# Shaping a nanobody against a YlxR domain

The target is a YlxR domain-containing protein, and the sequence used here may represent just one domain of it.

Target sequence: MIDCNPTIVRFCVACRQLINRCRLLRVTRDYEYGIVIEKGVGRSAYICSHHVCIIEAYHKKRLQRALHCQVADTTYAALEQRLQCNGCRR

Starting nanobody: QVQLQESGGGLVQPGGSLRLSCAASGLTSDDYALGWFRQAPGKEREFVAMILLFNGQTDYADSVKGRFTISRDNGKNTVYLQMDSLKPEDTAVYYCAAASLDAGEFDYPSEYDSWGQGTQVTVSS

Here is the predicted structure of the unmutated complex.
Amino acid sequence: MIDCNPTIVRFCVACRQLINRCRLLRVTRDYEYGIVIEKGVGRSAYICSHHVCIIEAYHKKRLQRALHCQVADTTYAALEQRLQCNGCRR
Amino acid sequence: QVQLQESGGGLVQPGGSLRLSCAASGLTSDDYALGWFRQAPGKEREFVAMILLFNGQTDYADSVKGRFTISRDNGKNTVYLQMDSLKPEDTAVYYCAAASLDAGEFDYPSEYDSWGQGTQVTVSS
């Protein structure tokens, strides 16, 4: 169970709104491990944890723009997998 | 190049009010966040409030919620900070800042690319 602070908001790069952090997935450009989801240290971007925003981000390259780097299709697939398999592990 | 000019600072008694203004120029679109930060002597800059220009959404530091209101002039790139119920701990230099919308954490000063010169607010006890 992830404890979340209901007062923290972040910007969803897909729908371009301030959204409660609890409803977002964080994608980070980690200097050592590359692009990682919900972990790592470095420049981060946020996307709502639902299909519509992940698809929008994929088509519009929102993560690439926010993280200033290439983002593989497998990253977007991993984001989708987290929605379908709530609590599924690595 | 984005340029920011603050005004409206001054001396006020505890419980009083002030309204700060930030005039922005050089904005090429509405794809910016504008924020207010403050810095007391010997402390680091801290987040006060921010507004997304294109949709008007706002966020506030917990220490100012219910007392401060950020707003914008619809026809101009001017942002206001209405400060009510001022306390001595609100004494600081207040800075306006602008960030492009490729960042996601607008409560951190490092996310902002452009800064004003600051305006002094003093709340005398």
């Amino acid at each position: 169970m992830i404890d979340c602070n209901p007062t923290i908001v972040r910007f969803c790069v897909a729908c371009r709104q301030l959204i409660n952090r609890c409803r977002l997935l964080r994608v980070t450009r980690d200097y050592e491990y590359g692009i990682v989801i919900e972990k790592g240290v470095g420049r981060s971007a946020y996307i709502c944890s639902h299909h519509v925003c992940i698809i929008e981000a994929y088509h519009k390259k929102r993560l690439q723009r926010a993280l200033h780097c290439q983002v593989a299709d497998t990253t977007y697939a991993a984001l989708e997998q987290r929605l379908q398999c709530n609590g599924c592990r690595r | 190049q984005v340029q920011l000019q603050e005004s409206g600072g001054g001396l006020v008694q505890p419980g009083g009010s002030l309204r700060l203004s930030c005039a922005a120029s050089g904005l090429t679109s509405d794809d910016y966040a504008l924020g207010w930060f403050r810095q007391a002597p010997g402390k680091e800059r801290e987040f006060v409030a921010m507004i997304l220009l294109f949709n008007g959404q706002t966020d506030y530091a917990d220490s100012v919620k219910g007392r401060f209101t950020i707003s914008r002039d619809n026809g101009k790139n001017t942002v206001y900070l209405q400060m009510d119920s001022l306390k001595p701990e609100d004494t600081a230099v207040y800075y306006c800042a602008a960030a492009s919308l490729d960042a996601g954490e607008f409560d951190y000063p490092s996310e902002y690319d452009s800064w004003g010169q600051g305006t002094q607010v003093t709340v005398s006890s």

The site spans target strands bearing Val9, Phe11, Arg16, Gln17, Leu18, Ser44 and Tyr46, nearby loop residues such as Val13 and Arg43, and helical Arg65 and Ala66. The nanobody approaches with its three binding loops, CDR1, CDR2 and CDR3. Numbering is sequential along each chain and follows no antibody scheme.

Every structure here is computed, and every outcome is inferred from those structures without any measurement. Each step alters the template, the best nanobody so far, and is compared with it. Substitutions carry forward only when the template changes.

## CDR2 and CDR3 along the target's strands

Q: What does Gly104 to Arg in CDR3 do?

A: It is predicted to be harmless, and the template stays. Arginine keeps glycine's backbone hydrogen bond with target Phe11, adds one to the backbone of target Ser44, and rests against target Arg43, Ala45 and Tyr46. Repulsion from Arg43 may cancel those gains.

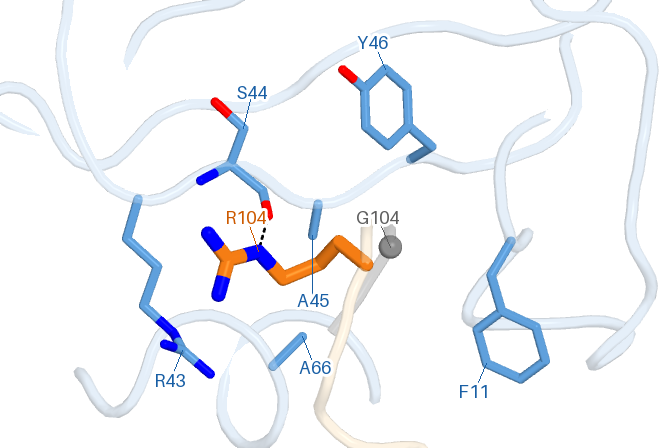
Gly104 to Arg near target Phe11, Arg43 and Ser44, with the old residue gray, the new one orange and the target's residues blue. The close-ups each come from a single predicted structure, whose polar contacts are dashed; some don't hold up in repeat predictions, and the text doesn't count them.

Q: How do Gln57 to Met and Asp59 to Tyr fare together in CDR2?

A: They give a poorer predicted binder. Methionine still lies against target Gln17 and Leu18 but lacks glutamine's hydrogen bond to the Leu18 backbone. Tyrosine meets target Val9 as aspartate does, and binder Phe106 gains contact with Leu18. Neither substitution can be blamed individually.

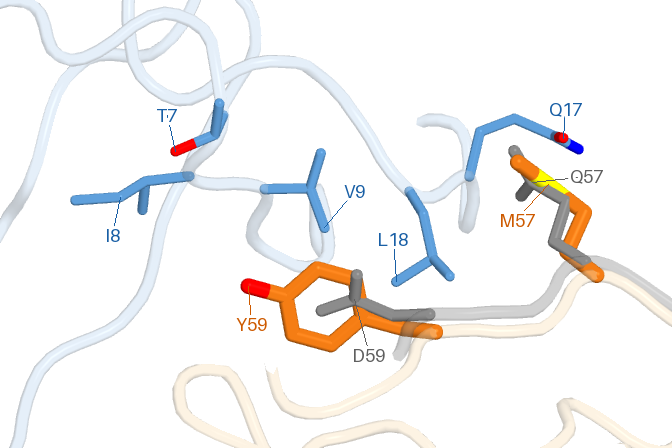
Gln57 to Met and Asp59 to Tyr beside target Val9, Gln17 and Leu18.

Q: What about Leu101 to Phe with Tyr108 to Phe, both in CDR3?

A: Predicted binding is essentially unchanged. Phe101 keeps leucine's contact with target Phe11 and reaches target Arg16, while binder Phe54 loses its contact with that arginine, perhaps an even trade. Position 108 only grazes target Arg10, with or without its hydroxyl.

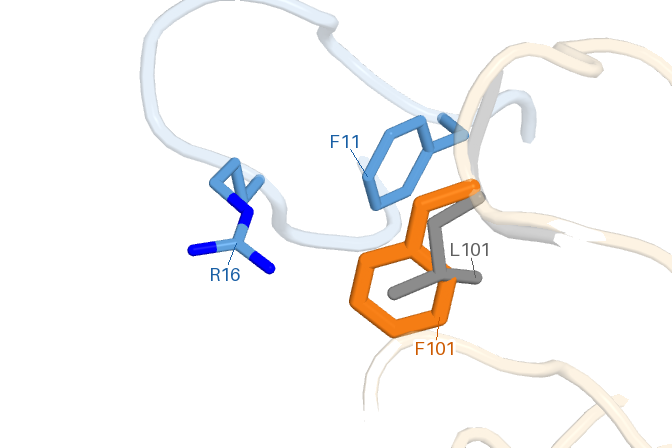
Leu101 to Phe beside target Phe11 and Arg16.

Q: What follows from Gln57 to Ser alone?

A: This substitution is predicted to be harmless. The shorter side chain still touches target Leu18 but gives up both target Gln17 and the hydrogen bond to the Leu18 backbone. That bond appears dispensable, so its loss alone is unlikely to explain the result with Met57 and Tyr59.

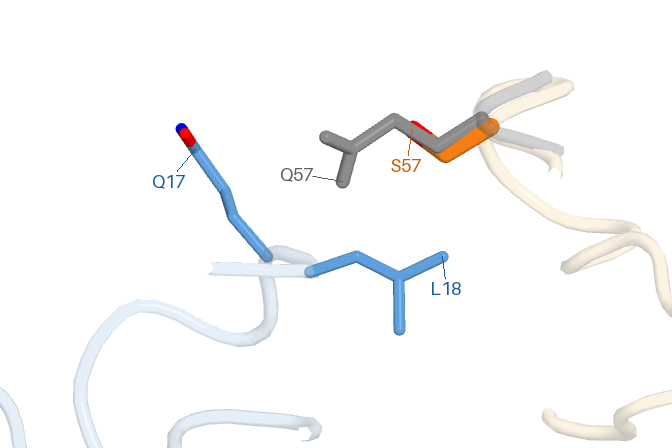
Gln57 to Ser beside target Gln17 and Leu18.

Q: How does CDR3 respond to Asp102 to Glu with Gly104 to Trp?

A: The pair is predicted to be harmful. Either acid at 102 only brushes the target around Arg65. Tryptophan contacts target Phe11, Val13, Ala45 and Ala66 and hydrogen-bonds to the backbone of target Ser44, but glycine's backbone bond with Phe11 disappears. The rigid ring may displace the loop, although its effect is not isolated.

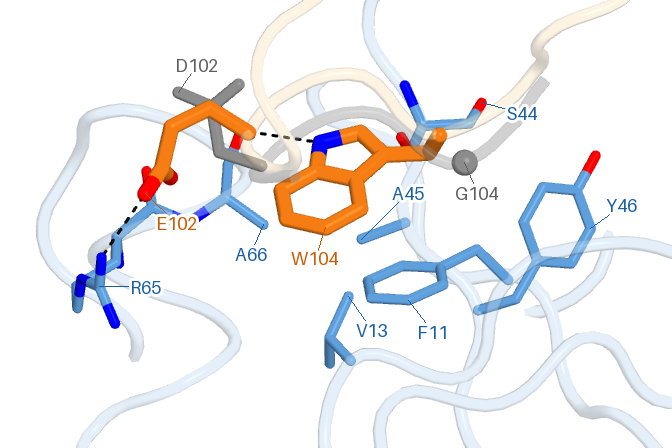
Asp102 to Glu and Gly104 to Trp among target Phe11, Val13, Ser44, Arg65 and Ala66.

Q: What happens with Leu101 to Glu?

A: The result is a better predicted binder and becomes the template. Glutamate preserves leucine's contact with target Phe11 and forms a salt bridge, a pairing of opposite charges, with target Arg16. Binder Asp30 also pairs with Arg16, binder Asp31 with target Arg65, and binder Asn55 hydrogen-bonds to the Arg16 backbone. The benefit may come from this wider network as much as from the acid itself.

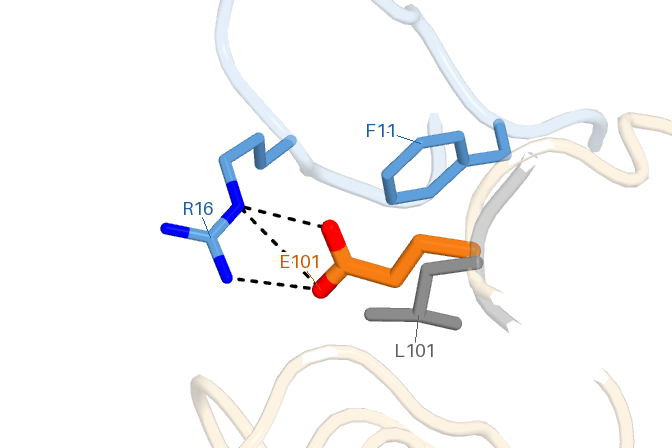
Leu101 to Glu beside target Phe11 and Arg16.

Q: With Glu101 in place, what do Gln57 to Leu and Asp59 to Glu do?

A: They are predicted to be very harmful. In the template, these positions meet target Val9, Gln17 and Leu18. The variant cannot be placed reliably on the target, so there are no new contacts to explain the decline.

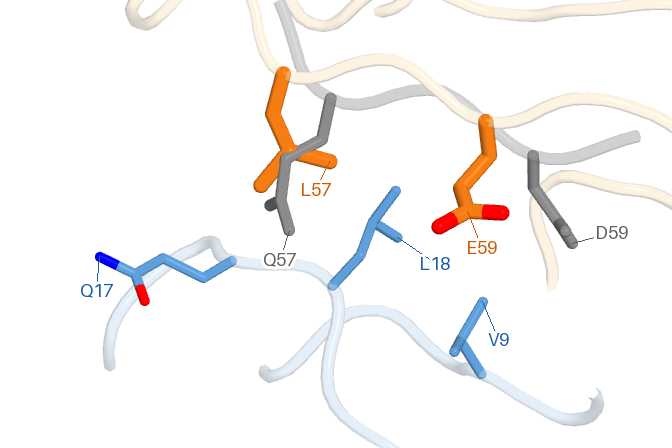
Gln57 to Leu and Asp59 to Glu with target Val9, Gln17 and Leu18.

## CDR1, CDR2 and the target's Arg16

Q: What is the effect of Asp31 to Tyr in CDR1?

A: It makes a much poorer predicted binder. Aspartate bridges target Arg16 and Arg65, whereas tyrosine finds no stable partner. Binder Asp30 also loses its salt bridge to Arg16, and binder Asp102 its bridge to Arg65. A bulky neutral ring here seems to unsettle the surrounding interface.

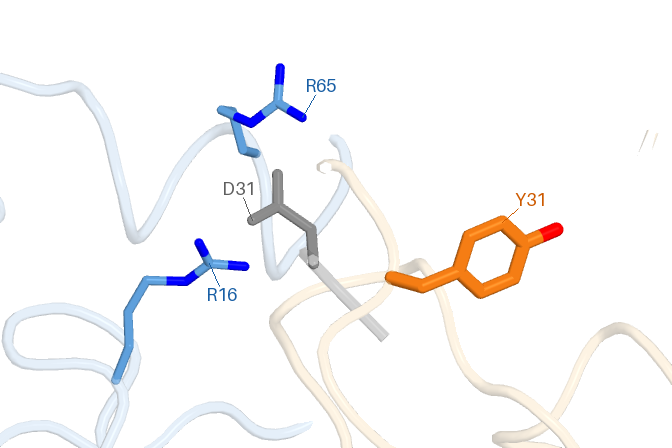
Asp31 to Tyr near target Arg16 and Arg65.

Q: How about Leu34 to Met in CDR1 with Phe54 to Leu in CDR2?

A: Together they are predicted to be harmful. Neither residue at 34 has a lasting target contact. Phe54 lies against target Arg16, while leucine does not, and salt bridges from binder Asp30 to Arg16 and binder Asp31 to target Arg65 vanish. Aromatic rings suit arginine's flat charged group, making ring loss a plausible but unproven cause.

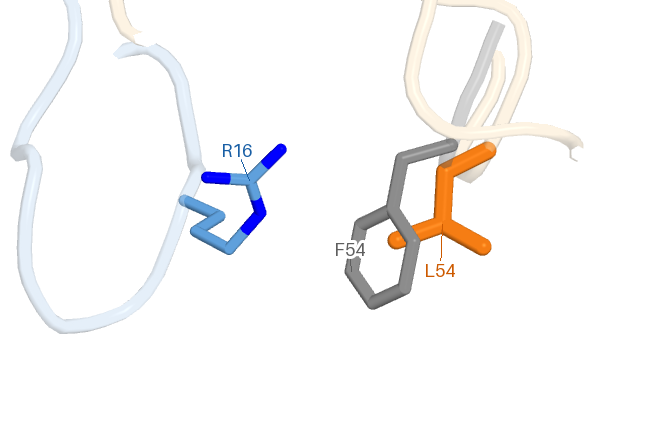
Phe54 to Leu near target Arg16.

Q: What does Asp30 to Gly change?

A: Predicted binding hardly moves. Glycine cannot make aspartate's salt bridge with target Arg16, and binder Asp102 stops pressing against target Arg65. The bridge may be redundant because binder Asp31 and Glu101 also serve Arg16.

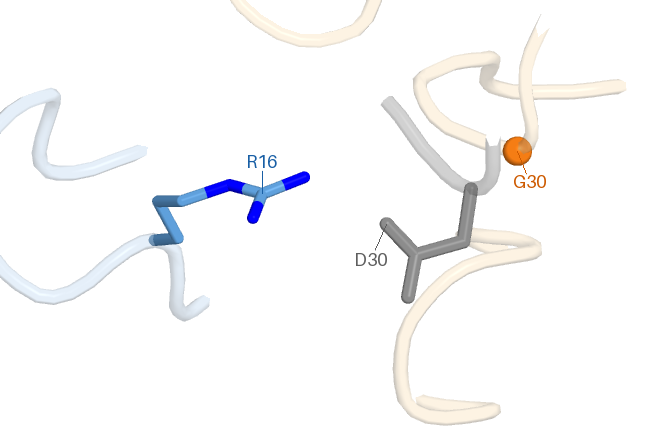
Asp30 to Gly near target Arg16.

## Around the target's Arg10, Phe11 and Arg16

Q: What comes of Tyr108 to Trp in CDR3?

A: A poorer predicted binder results. Both rings merely skim target Arg10, so the local contacts do not explain it. Binder Asp31 and Asp102 each lose an interaction with target Arg65, suggesting that the larger ring acts indirectly, unlike the phenylalanine tolerated earlier.

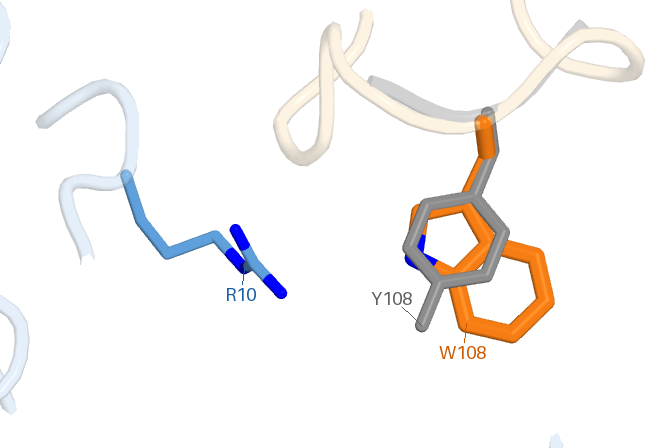
Tyr108 to Trp near target Arg10.

Q: And Asp107 to Glu, next door?

A: The predicted effect is neutral. Both acids form a salt bridge with target Arg10, whose flexible side chain can presumably accommodate the extra length.

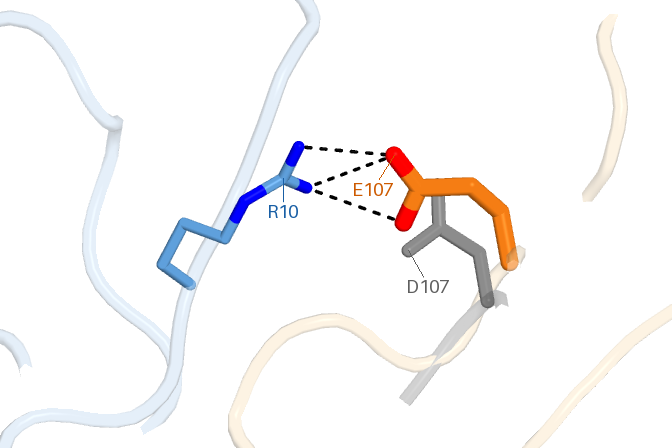
Asp107 to Glu beside target Arg10.

Q: How do Asp30 to Gln and Leu52 to Ile in CDR2 compare with the template?

A: The pair is predicted to be harmless. Isoleucine covers target Phe11 and Leu18 as leucine does, preserving a hydrophobic contact. Gln30 drops the salt bridge to target Arg16, and binder Asp31 and Asp102 lose theirs to target Arg65. These bridges seem individually less important than their number suggests.

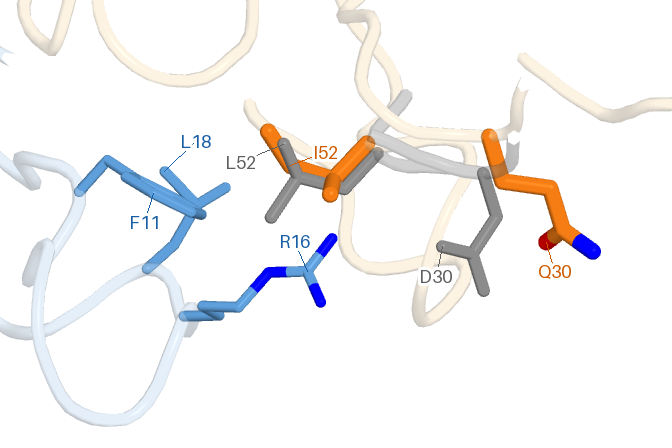
Asp30 to Gln and Leu52 to Ile near target Phe11, Arg16 and Leu18.

Q: What about Asp30 to Arg with Glu105 to Asp in CDR3?

A: This combination is predicted to be harmful. Arg30 loses the bridge to target Arg16. Glu105 pairs with target Arg10 and hydrogen-bonds to target Tyr46, but the shorter aspartate scarcely reaches either. Other contacts shift, with binder Phe54 replacing Glu101 against target Phe11. Reversed charge, shorter reach or both could be responsible.

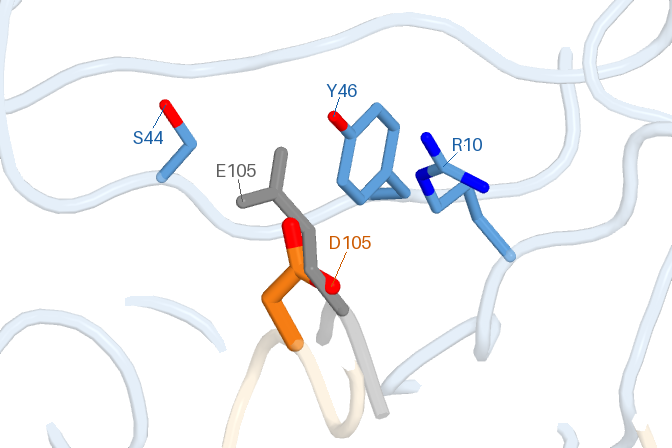
Glu105 to Asp near target Arg10, Ser44 and Tyr46.

## Across the site, from the target's Arg16 to Arg43 and Arg65

Q: What do Phe54 to Tyr and Asp102 to Glu do together?

A: They are predicted to be helpful, and both enter the template. Tyrosine keeps a ring against target Arg16. Glu102 still contacts target Arg65 and Ala66 but lacks aspartate's salt bridge, and binder Asp31 loses both of its bridges. The contacts do not explain the gain. They do suggest that Tyr31 does harm through more than lost bridges.

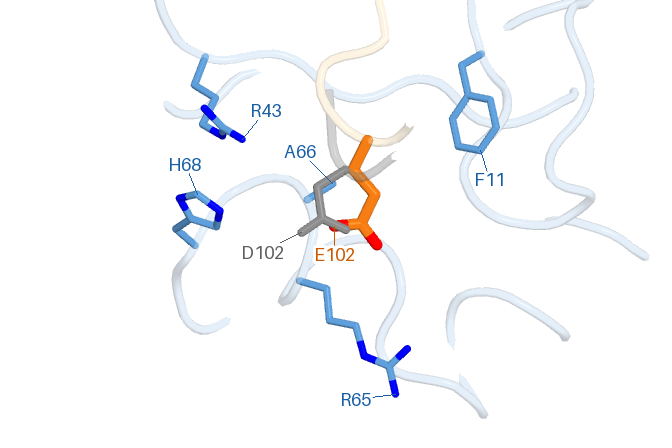
Asp102 to Glu near target Arg43, Arg65, Ala66 and His68.

Q: What follows from Thr58 to Ala in CDR2 with Glu101 to Leu?

A: The variant is a better predicted binder and takes over as the template. Position 58 only grazes target Leu18 either way. The restored leucine gives up the salt bridge to target Arg16 but lies against both that residue and target Phe11, with a backbone hydrogen bond to Arg16.

Binder Tyr54 gains a hydrogen bond to the Arg16 backbone as binder Asn55 loses one. Binder Leu52 reaches target Gln17, and binder Glu105 settles against target Ser44. The preference at 101 may depend on its neighbours, although Ala58 could account for the gain.

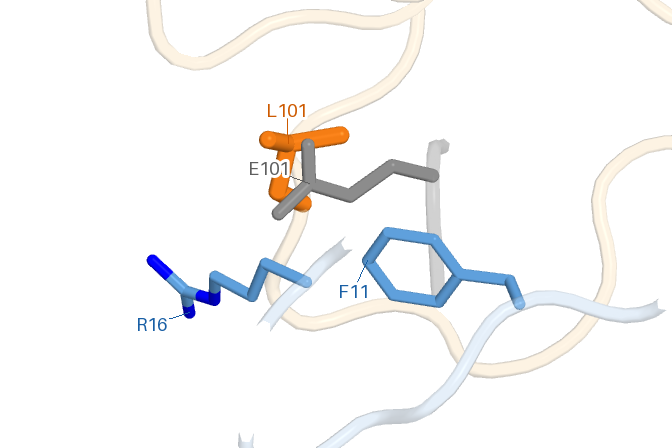
Glu101 to Leu beside target Phe11 and Arg16.

Q: How do Tyr54 to Gln and Glu111 to Trp in CDR3 fare?

A: Predicted binding is far poorer. Glutamine retains the hydrogen bond to the backbone of target Arg16 but loses the ring's packing. Tryptophan touches target Arg43 without glutamate's salt bridge. Binder Glu102 also loses its bridge to target Arg65, which the template has regained. Weaker engagement of these arginines may outweigh new contacts, including a restored bridge from binder Asp31 to Arg16.

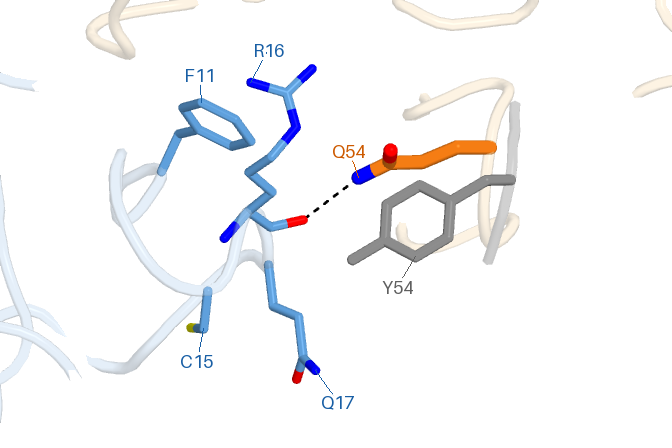
Tyr54 to Gln near target Phe11, Arg16 and Gln17.

Q: What happens with Gly104 to Ile and Glu105 to Gln?

A: The pair is predicted to be strongly harmful. Glycine only brushes the target in this template, whereas isoleucine presses against target Val13, Arg43, Ala45 and Ala66. Gln105 loses glutamate's hydrogen bond to the backbone of target Ser44, while binder Glu102 gains a bridge to target Arg16. Branched bulk may shift the loop, or the missing charge may matter.

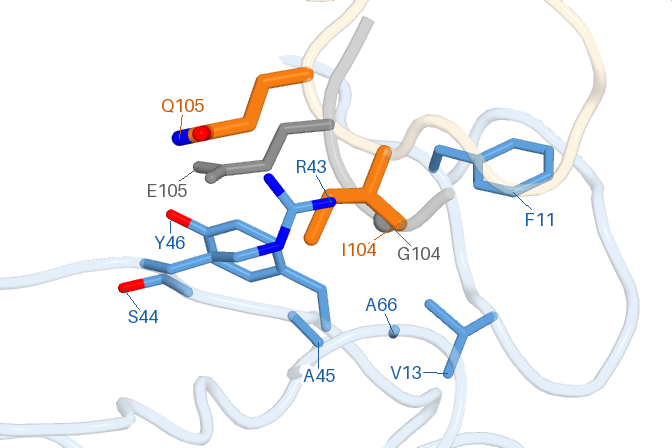
Gly104 to Ile and Glu105 to Gln among target Val13, Arg43, Ser44, Ala45 and Ala66.

## What this target wants from a binder

The best design carries Phe54 to Tyr, Thr58 to Ala and Asp102 to Glu, with position 101 back at leucine. It is a far better predicted binder than the starting nanobody, and its interface is modelled with confidence.

Final nanobody: QVQLQESGGGLVQPGGSLRLSCAASGLTSDDYALGWFRQAPGKEREFVAMILLYNGQADYADSVKGRFTISRDNGKNTVYLQMDSLKPEDTAVYYCAAASLEAGEFDYPSEYDSWGQGTQVTVSS

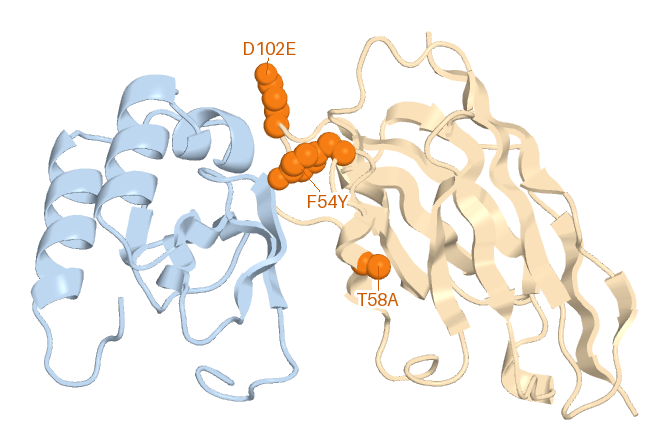
The whole final complex, with the target pale blue, the binder pale orange and side chains that differ from the start as orange spheres.

The predictions favor hydrophobic cover for target Phe11, supplied by binder Leu52, Leu101 and Phe106, with Leu52 also meeting target Leu18. Position 101 accepts glutamate too, depending on context. Beside target Arg16, they favor an aromatic residue at binder position 54, where tyrosine offers both packing and a hydrogen bond to the target's backbone.

Around this core, they favor acids: binder Glu102 for target Arg65, Glu111 for target Arg43, and Glu105 for the backbone of target Ser44. Binder Gln57 and Asp59 cover the edge at target Val9, Gln17 and Leu18, with serine tolerated at 57. Binder position 30 accepts neutral residues, and 107 either acid.

The clearest things to avoid in the binder are tyrosine at 31 and tryptophan at 108. Paired substitutions also caution against changing 57 and 59 together, removing the ring at 54, replacing Glu105 or Glu111, and putting arginine at 30. At 104, flexible arginine is tolerated, but tryptophan and isoleucine appear only in poorer predicted binders. Added contacts or salt bridges alone do not reliably improve predicted binding to this target.